Scientist: The target is a bacterial ribonuclease HI family protein: MSPNKTIKVHTDGASRGNPGDAAIGIAVYDEYGNTIATYNEYIGKQTNNYSEYSALVKSLELLHNVEINYDKIEFYSDSELMVNQLTGKYIIRNERLRDLSLKFKEEIRILGKPFEIFHVSREDNKDADKLANEALNEVLKPKK

The starting nanobody, numbered sequentially like the target, is: EVQLVESGGGLVQAGGSLRLSCVASGIALGDDSMAWYRQPPGNERDWVATIWLLITFYADSVKGRFTVSRDNAKNTLYLQMNSLEPEDTATYYCWDDDYYIWGQGTLVTVSS

All structures and binding effects here come from computed predictions, not measurements.

The first variant combines Thr50Ala in CDR2 and Asp98Glu in CDR3. Thr50 rests on target Thr87 and hydrogen-bonds to its backbone, while Asp98 makes a backbone hydrogen bond with target Arg98. Is predicted binding preserved, improved or reduced?

Colleague: Greatly reduced, with no reliable bound arrangement. Alanine lacks threonine's hydroxyl, which may matter, but either mutation could be responsible.

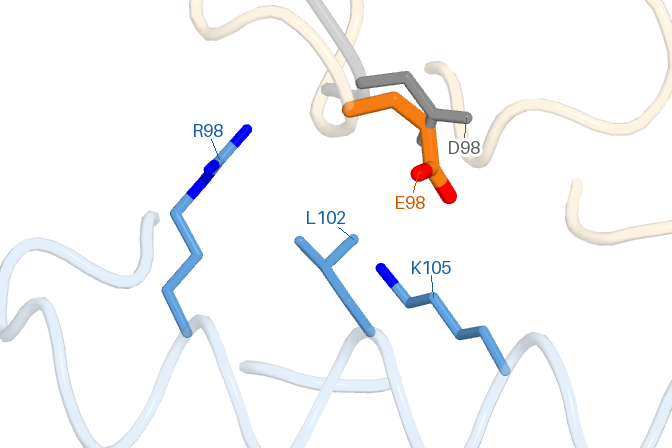
Asp98Glu beside target Arg98, Leu102 and Lys105, with the old side chain gray, the new one orange and target residues blue. In every panel, a dashed line is a polar contact in that particular model; the discussion ignores those that don't recur across predictions.

Scientist: CDR2's Phe57 also lies against target Thr87. If the binder carried Phe57Met, would its predicted binding get stronger?

Colleague: No, it would weaken sharply, and the docking becomes uncertain. Methionine is hydrophobic, but a flexible chain may substitute poorly for a flat ring.

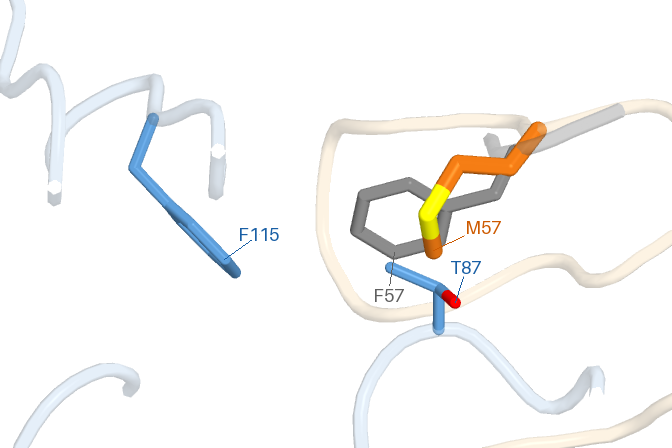
Phe57Met near target Thr87 and Phe115.

Scientist: Can Phe57Ser, at that same contact, out-bind the running best in the predictions?

Colleague: No, it falls far short, again without a dependable placement. Serine probably offers too little surface to cover target Thr87.

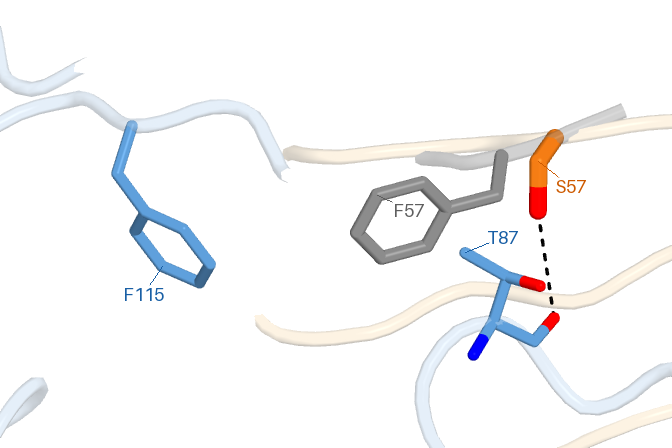
Phe57Ser near target Thr87 and Phe115.

Scientist: Phe57Glu with Asp98Leu alters the residues touching target Thr87 and Arg98. Does predicted binding hold, rise or fall?

Colleague: It falls steeply, and no convincing complex forms. Losing the ring may be enough, so this says little about Asp98Leu.

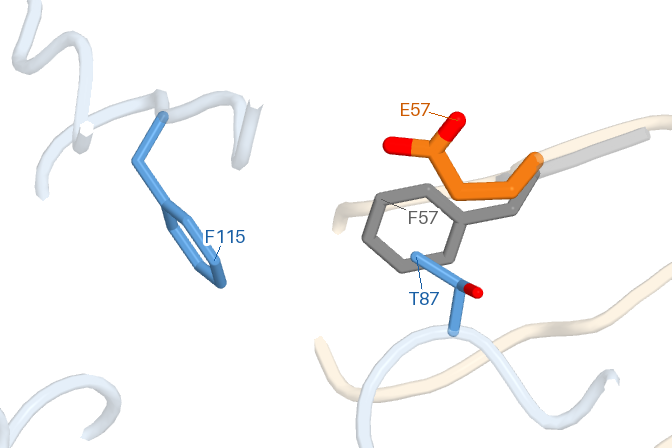
Phe57Glu near target Thr87 and Phe115.

Scientist: CDR2's Trp52 sits against target Phe104, Lys105, Ile108 and Phe115. Would Trp52Phe, together with Phe57Trp over target Thr87, strengthen modelled binding?

Colleague: Yes, greatly, and this becomes the running best. Phe52 keeps those contacts except Phe104, and Trp57 still covers Thr87. Binder Leu53 leaves target Arg109, which gains a salt bridge to binder Asp98. Redistributing aromatic bulk may seat the loop better, though neither mutation can be credited alone.

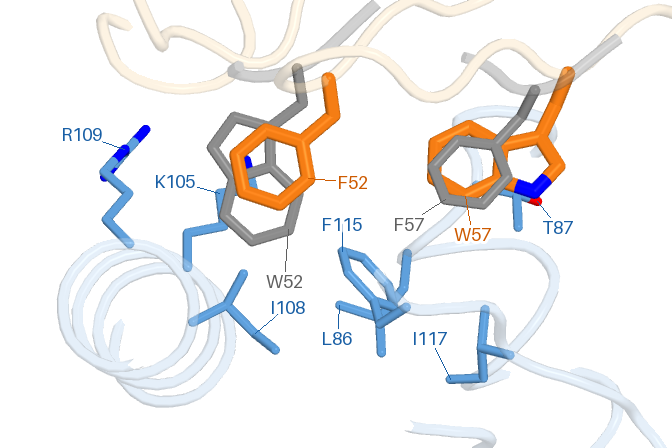
Trp52Phe and Phe57Trp with target Thr87, Lys105, Ile108, Arg109 and Phe115.

Scientist: Phe52 now meets target Lys105, Ile108 and Phe115. Is Phe52Met expected to out-bind the running best?

Colleague: No, it trails badly, and its position on the target is unresolved. This largely nonpolar patch seems to prefer a rigid ring.

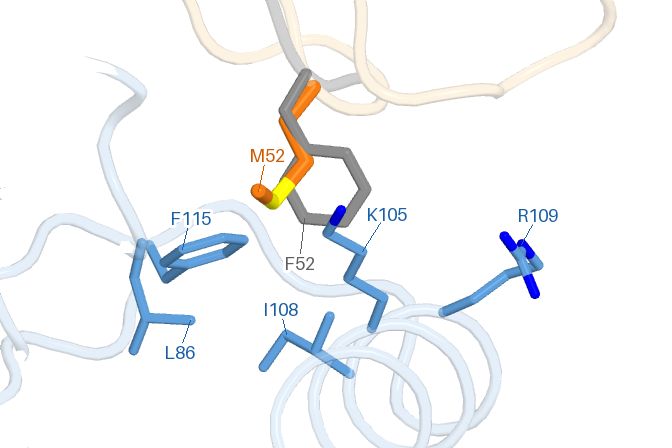
Phe52Met near target Lys105, Ile108 and Phe115.

Scientist: Trp57Thr replaces the ring on target Thr87. Is computed binding preserved, improved or reduced?

Colleague: Heavily reduced, with no trustworthy docking. Like the other nonaromatic replacements here, threonine probably lacks the broad face needed.

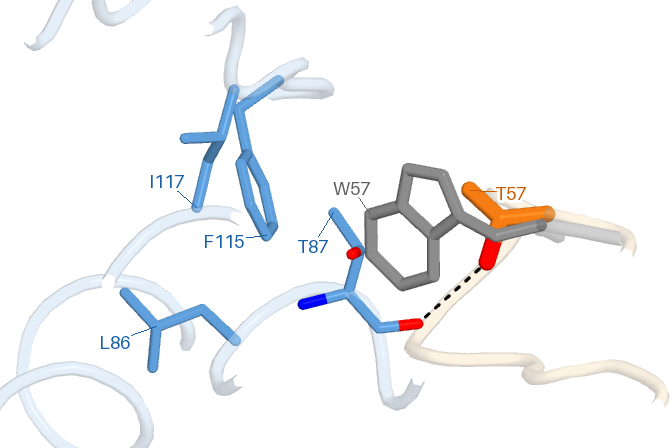
Trp57Thr near target Leu86, Thr87 and Phe115.

Scientist: CDR1's Ser33 touches target Lys105. With Ser33Leu, would predicted binding get stronger?

Colleague: Yes, it would, and the mutation is kept. Leucine still touches Lys105, plausibly covering its hydrocarbon stem better. Binder Asp98 now also leans on that lysine, and framework Tyr37 gains a hydrogen bond to the backbone of target Lys89.

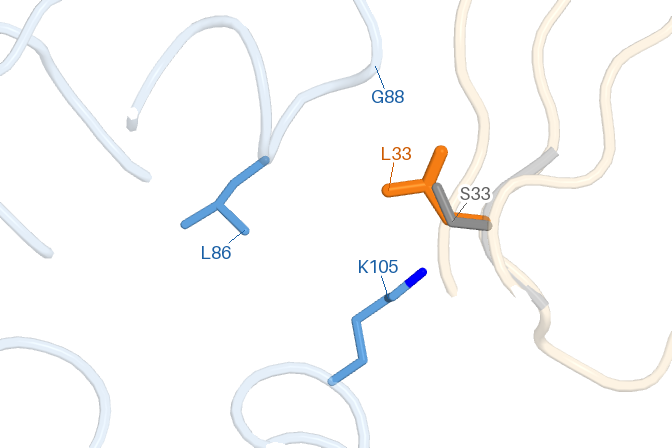
Ser33Leu with target Leu86, Gly88 and Lys105.

Scientist: Next come Leu54Gln in CDR2 and Tyr99His in CDR3. Leu54 has no lasting target contact, and Tyr99 only grazes target Arg98. Can this variant beat the running best on modelled binding?

Colleague: Yes, it can, and both carry forward. Gln54 stays clear of the target and His99 still just brushes Arg98, so the contacts don't explain the gain.

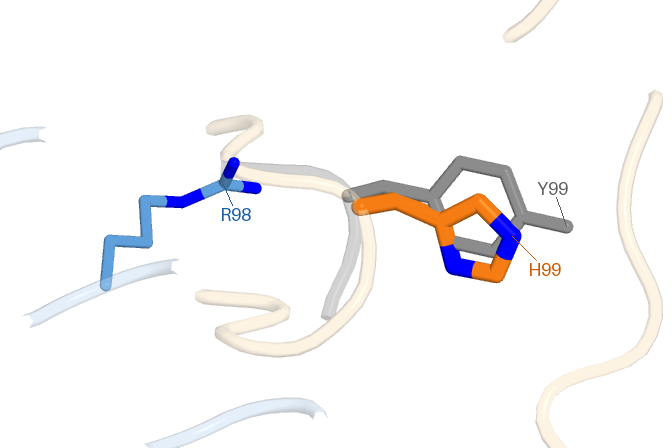
Tyr99His beside target Arg98.

Scientist: CDR3's Trp95 presses on target Ile91. Does Trp95Leu preserve, improve or reduce predicted binding?

Colleague: It reduces it substantially. Leucine makes no stable contact, and binder Tyr100 loses its hydrogen bond to the backbone of target Ile92. Tryptophan's reach probably helps hold this target loop against CDR3.

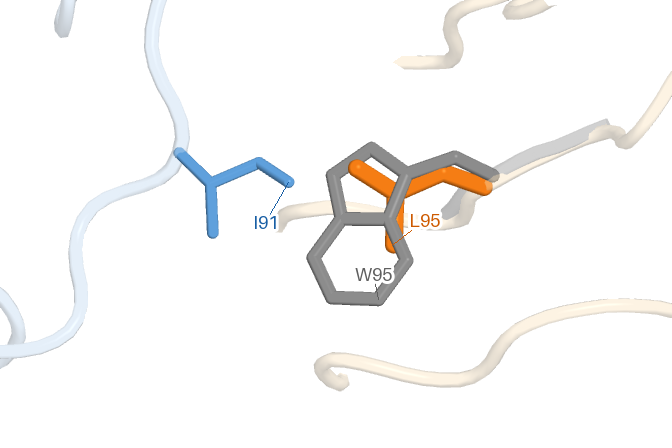
Trp95Leu beside target Ile91.

Scientist: CDR1's Asp32 skims target Arg109, while Phe52 lies on target Lys105, Ile108 and Phe115. Would Asp32Phe plus Phe52Tyr tighten computed binding?

Colleague: No, it would weaken considerably. Phe32 finds no consistent partner, and Tyr52 hydrogen-bonds to the backbone of target Lys105 but leaves Ile108. Binder Trp57 loses contact with target Phe115, and binder Asp98 loses its Lys105 packing and Arg109 salt bridge. The hydroxyl may shift the ring, though Asp32Phe could also contribute.

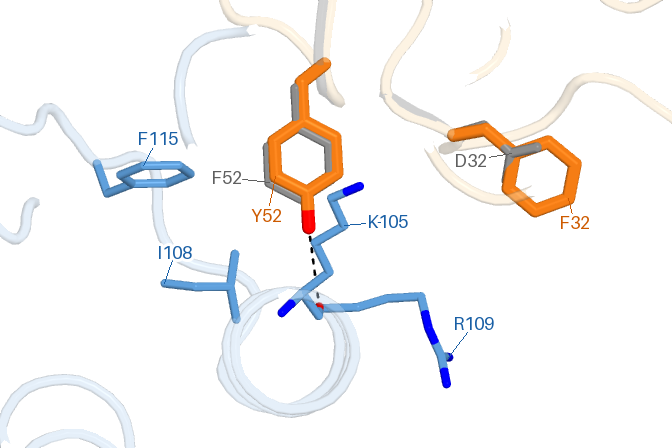
Phe52Tyr and Asp32Phe with target Lys105, Ile108, Arg109 and Phe115.

Scientist: Leu33 contacts target Lys105, and CDR2's Ile55 contacts target Phe115. Is Leu33Tyr with Ile55Leu predicted to out-bind the running best?

Colleague: No, it falls well short. Leu55 keeps its contact. Tyr33 touches target Leu86 and Lys105 and hydrogen-bonds to the Leu86 and Gly88 backbone, while binder Asp97 gains bonds to target Arg98. But binder Tyr37 loses its bond to target Lys89, and binder Asp98 its packing and salt bridge with Lys105. Tyrosine may crowd its neighbors, although its effect isn't isolated.

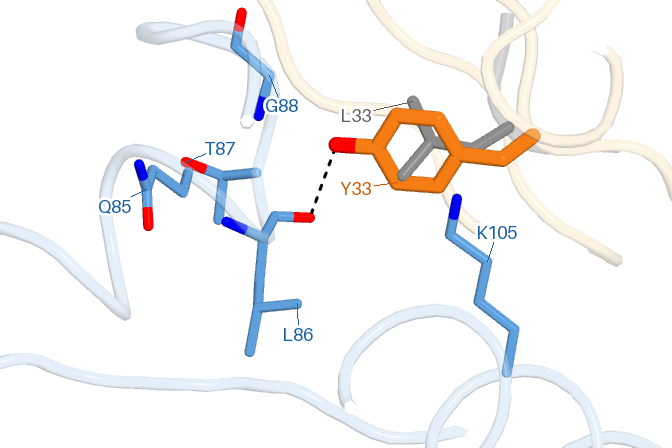
Leu33Tyr with target Leu86, Gly88 and Lys105.

Scientist: CDR1's Asp31 packs against target Arg109 and forms a salt bridge with it. With Asp31Tyr, plus Phe52Leu on the target's Ile108 patch, is modelled binding preserved, improved or reduced?

Colleague: Reduced. Tyr31 touches Arg109 without the charge pairing, and Leu52 keeps target Lys105 and Phe115 but misses Ile108. Binder Asp98 gains target Leu102 but loses its Arg109 bridge, and binder Tyr100 loses its bond to target Ile92. Poorer charge matching or poorer packing could account for it.

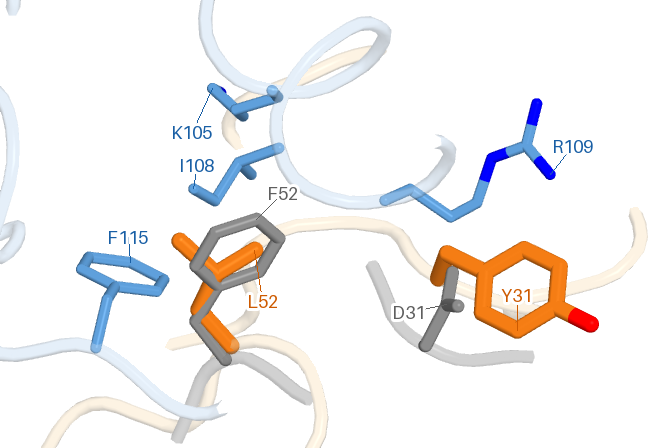
Phe52Leu and Asp31Tyr with target Lys105, Ile108, Arg109 and Phe115.

Scientist: CDR3's Asp97 forms a salt bridge with target Lys105. If the binder carried Asp97Tyr, would predicted binding strengthen?

Colleague: No, it would drop sharply. Tyrosine instead rests on target Gly88 and hydrogen-bonds to its backbone, which apparently cannot make up for the lost charge pair.

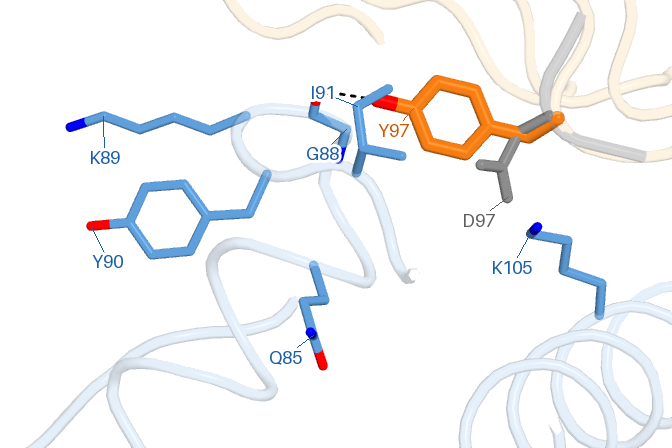
Asp97Tyr with target Gly88, Ile91 and Lys105.

Scientist: Thr50 still packs and hydrogen-bonds at target Thr87. Can Thr50Asn outdo the running best in computed binding?

Colleague: No, it lags far behind. Asparagine keeps the bond to the backbone but packs on target Gly88 instead. Threonine's branched shape seems to matter as well as its polarity.

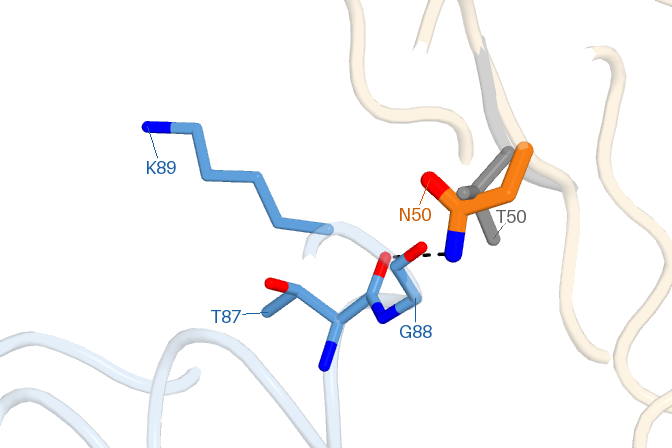
Thr50Asn with target Thr87, Gly88 and Lys89.

Scientist: Asp31 pairs with target Arg109, while CDR3's Tyr100 lies on target Ile91 and Arg98 and bonds to the Ile92 backbone. Do Asp31Ser and Tyr100Asp together preserve, improve or reduce expected binding?

Colleague: They reduce it greatly. Ser31 trades the salt bridge for hydrogen bonds to Arg109, and Asp100 retains only Arg98. Binder Asp97 gains bonds to that arginine, while binder Asp98 stops packing on target Lys105. Losing either the ring or Asp31's charge could be the cause.

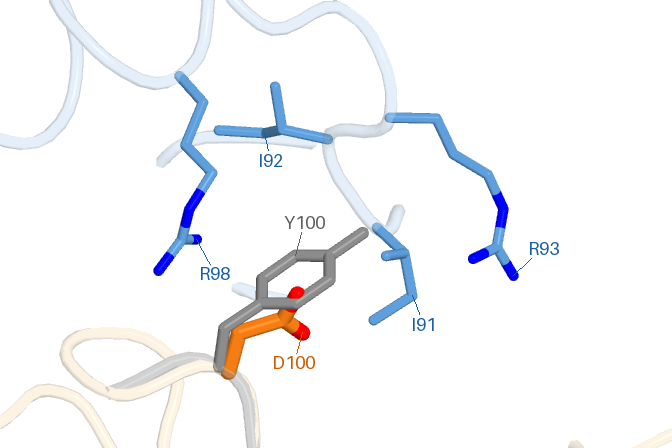
Tyr100Asp with target Ile91, Ile92 and Arg98.

Scientist: Which design comes out best overall?

Colleague: The one with Ser33Leu, Trp52Phe, Leu54Gln, Phe57Trp and Tyr99His, confidently modelled and predicted to bind far better than the start: EVQLVESGGGLVQAGGSLRLSCVASGIALGDDLMAWYRQPPGNERDWVATIFLQITWYADSVKGRFTVSRDNAKNTLYLQMNSLEPEDTATYYCWDDDHYIWGQGTLVTVSS

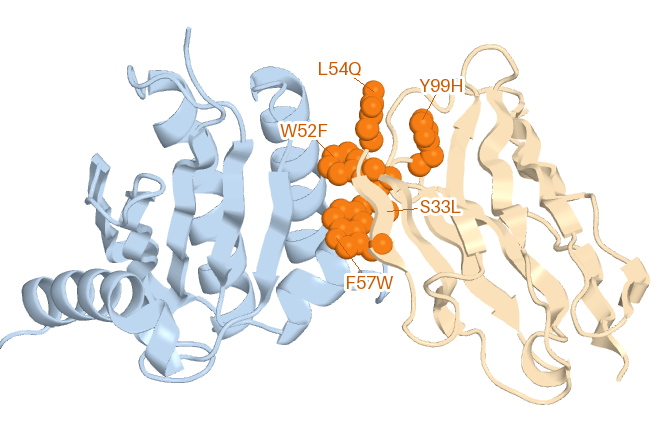
The whole final complex, target pale blue and binder pale orange, with side chains that differ from the start as orange spheres.

Scientist: What does this target want from a binder?

Colleague: The predictions favor aromatic rings on the target's Thr87, Ile108 and Phe115 surface, here binder Phe52 and Trp57, supported by Ile55 and the small, branched, polar Thr50. The target loop around Ile91 takes more aromatics: binder Trp95 and Tyr100, with framework Tyr37, Trp47 and Trp102. The target's positively charged Lys105 and Arg109 are matched by binder Asp31, Asp97 and Asp98, with hydrophobic Leu33 alongside the lysine.

They disfavor replacing those rings with small or flexible side chains, or removing the acids, though Asp31 and Asp98 change only alongside other mutations. Avoid trading existing packing or salt bridges for new hydrogen bonds, since the variants that do so here are all predicted to bind worse.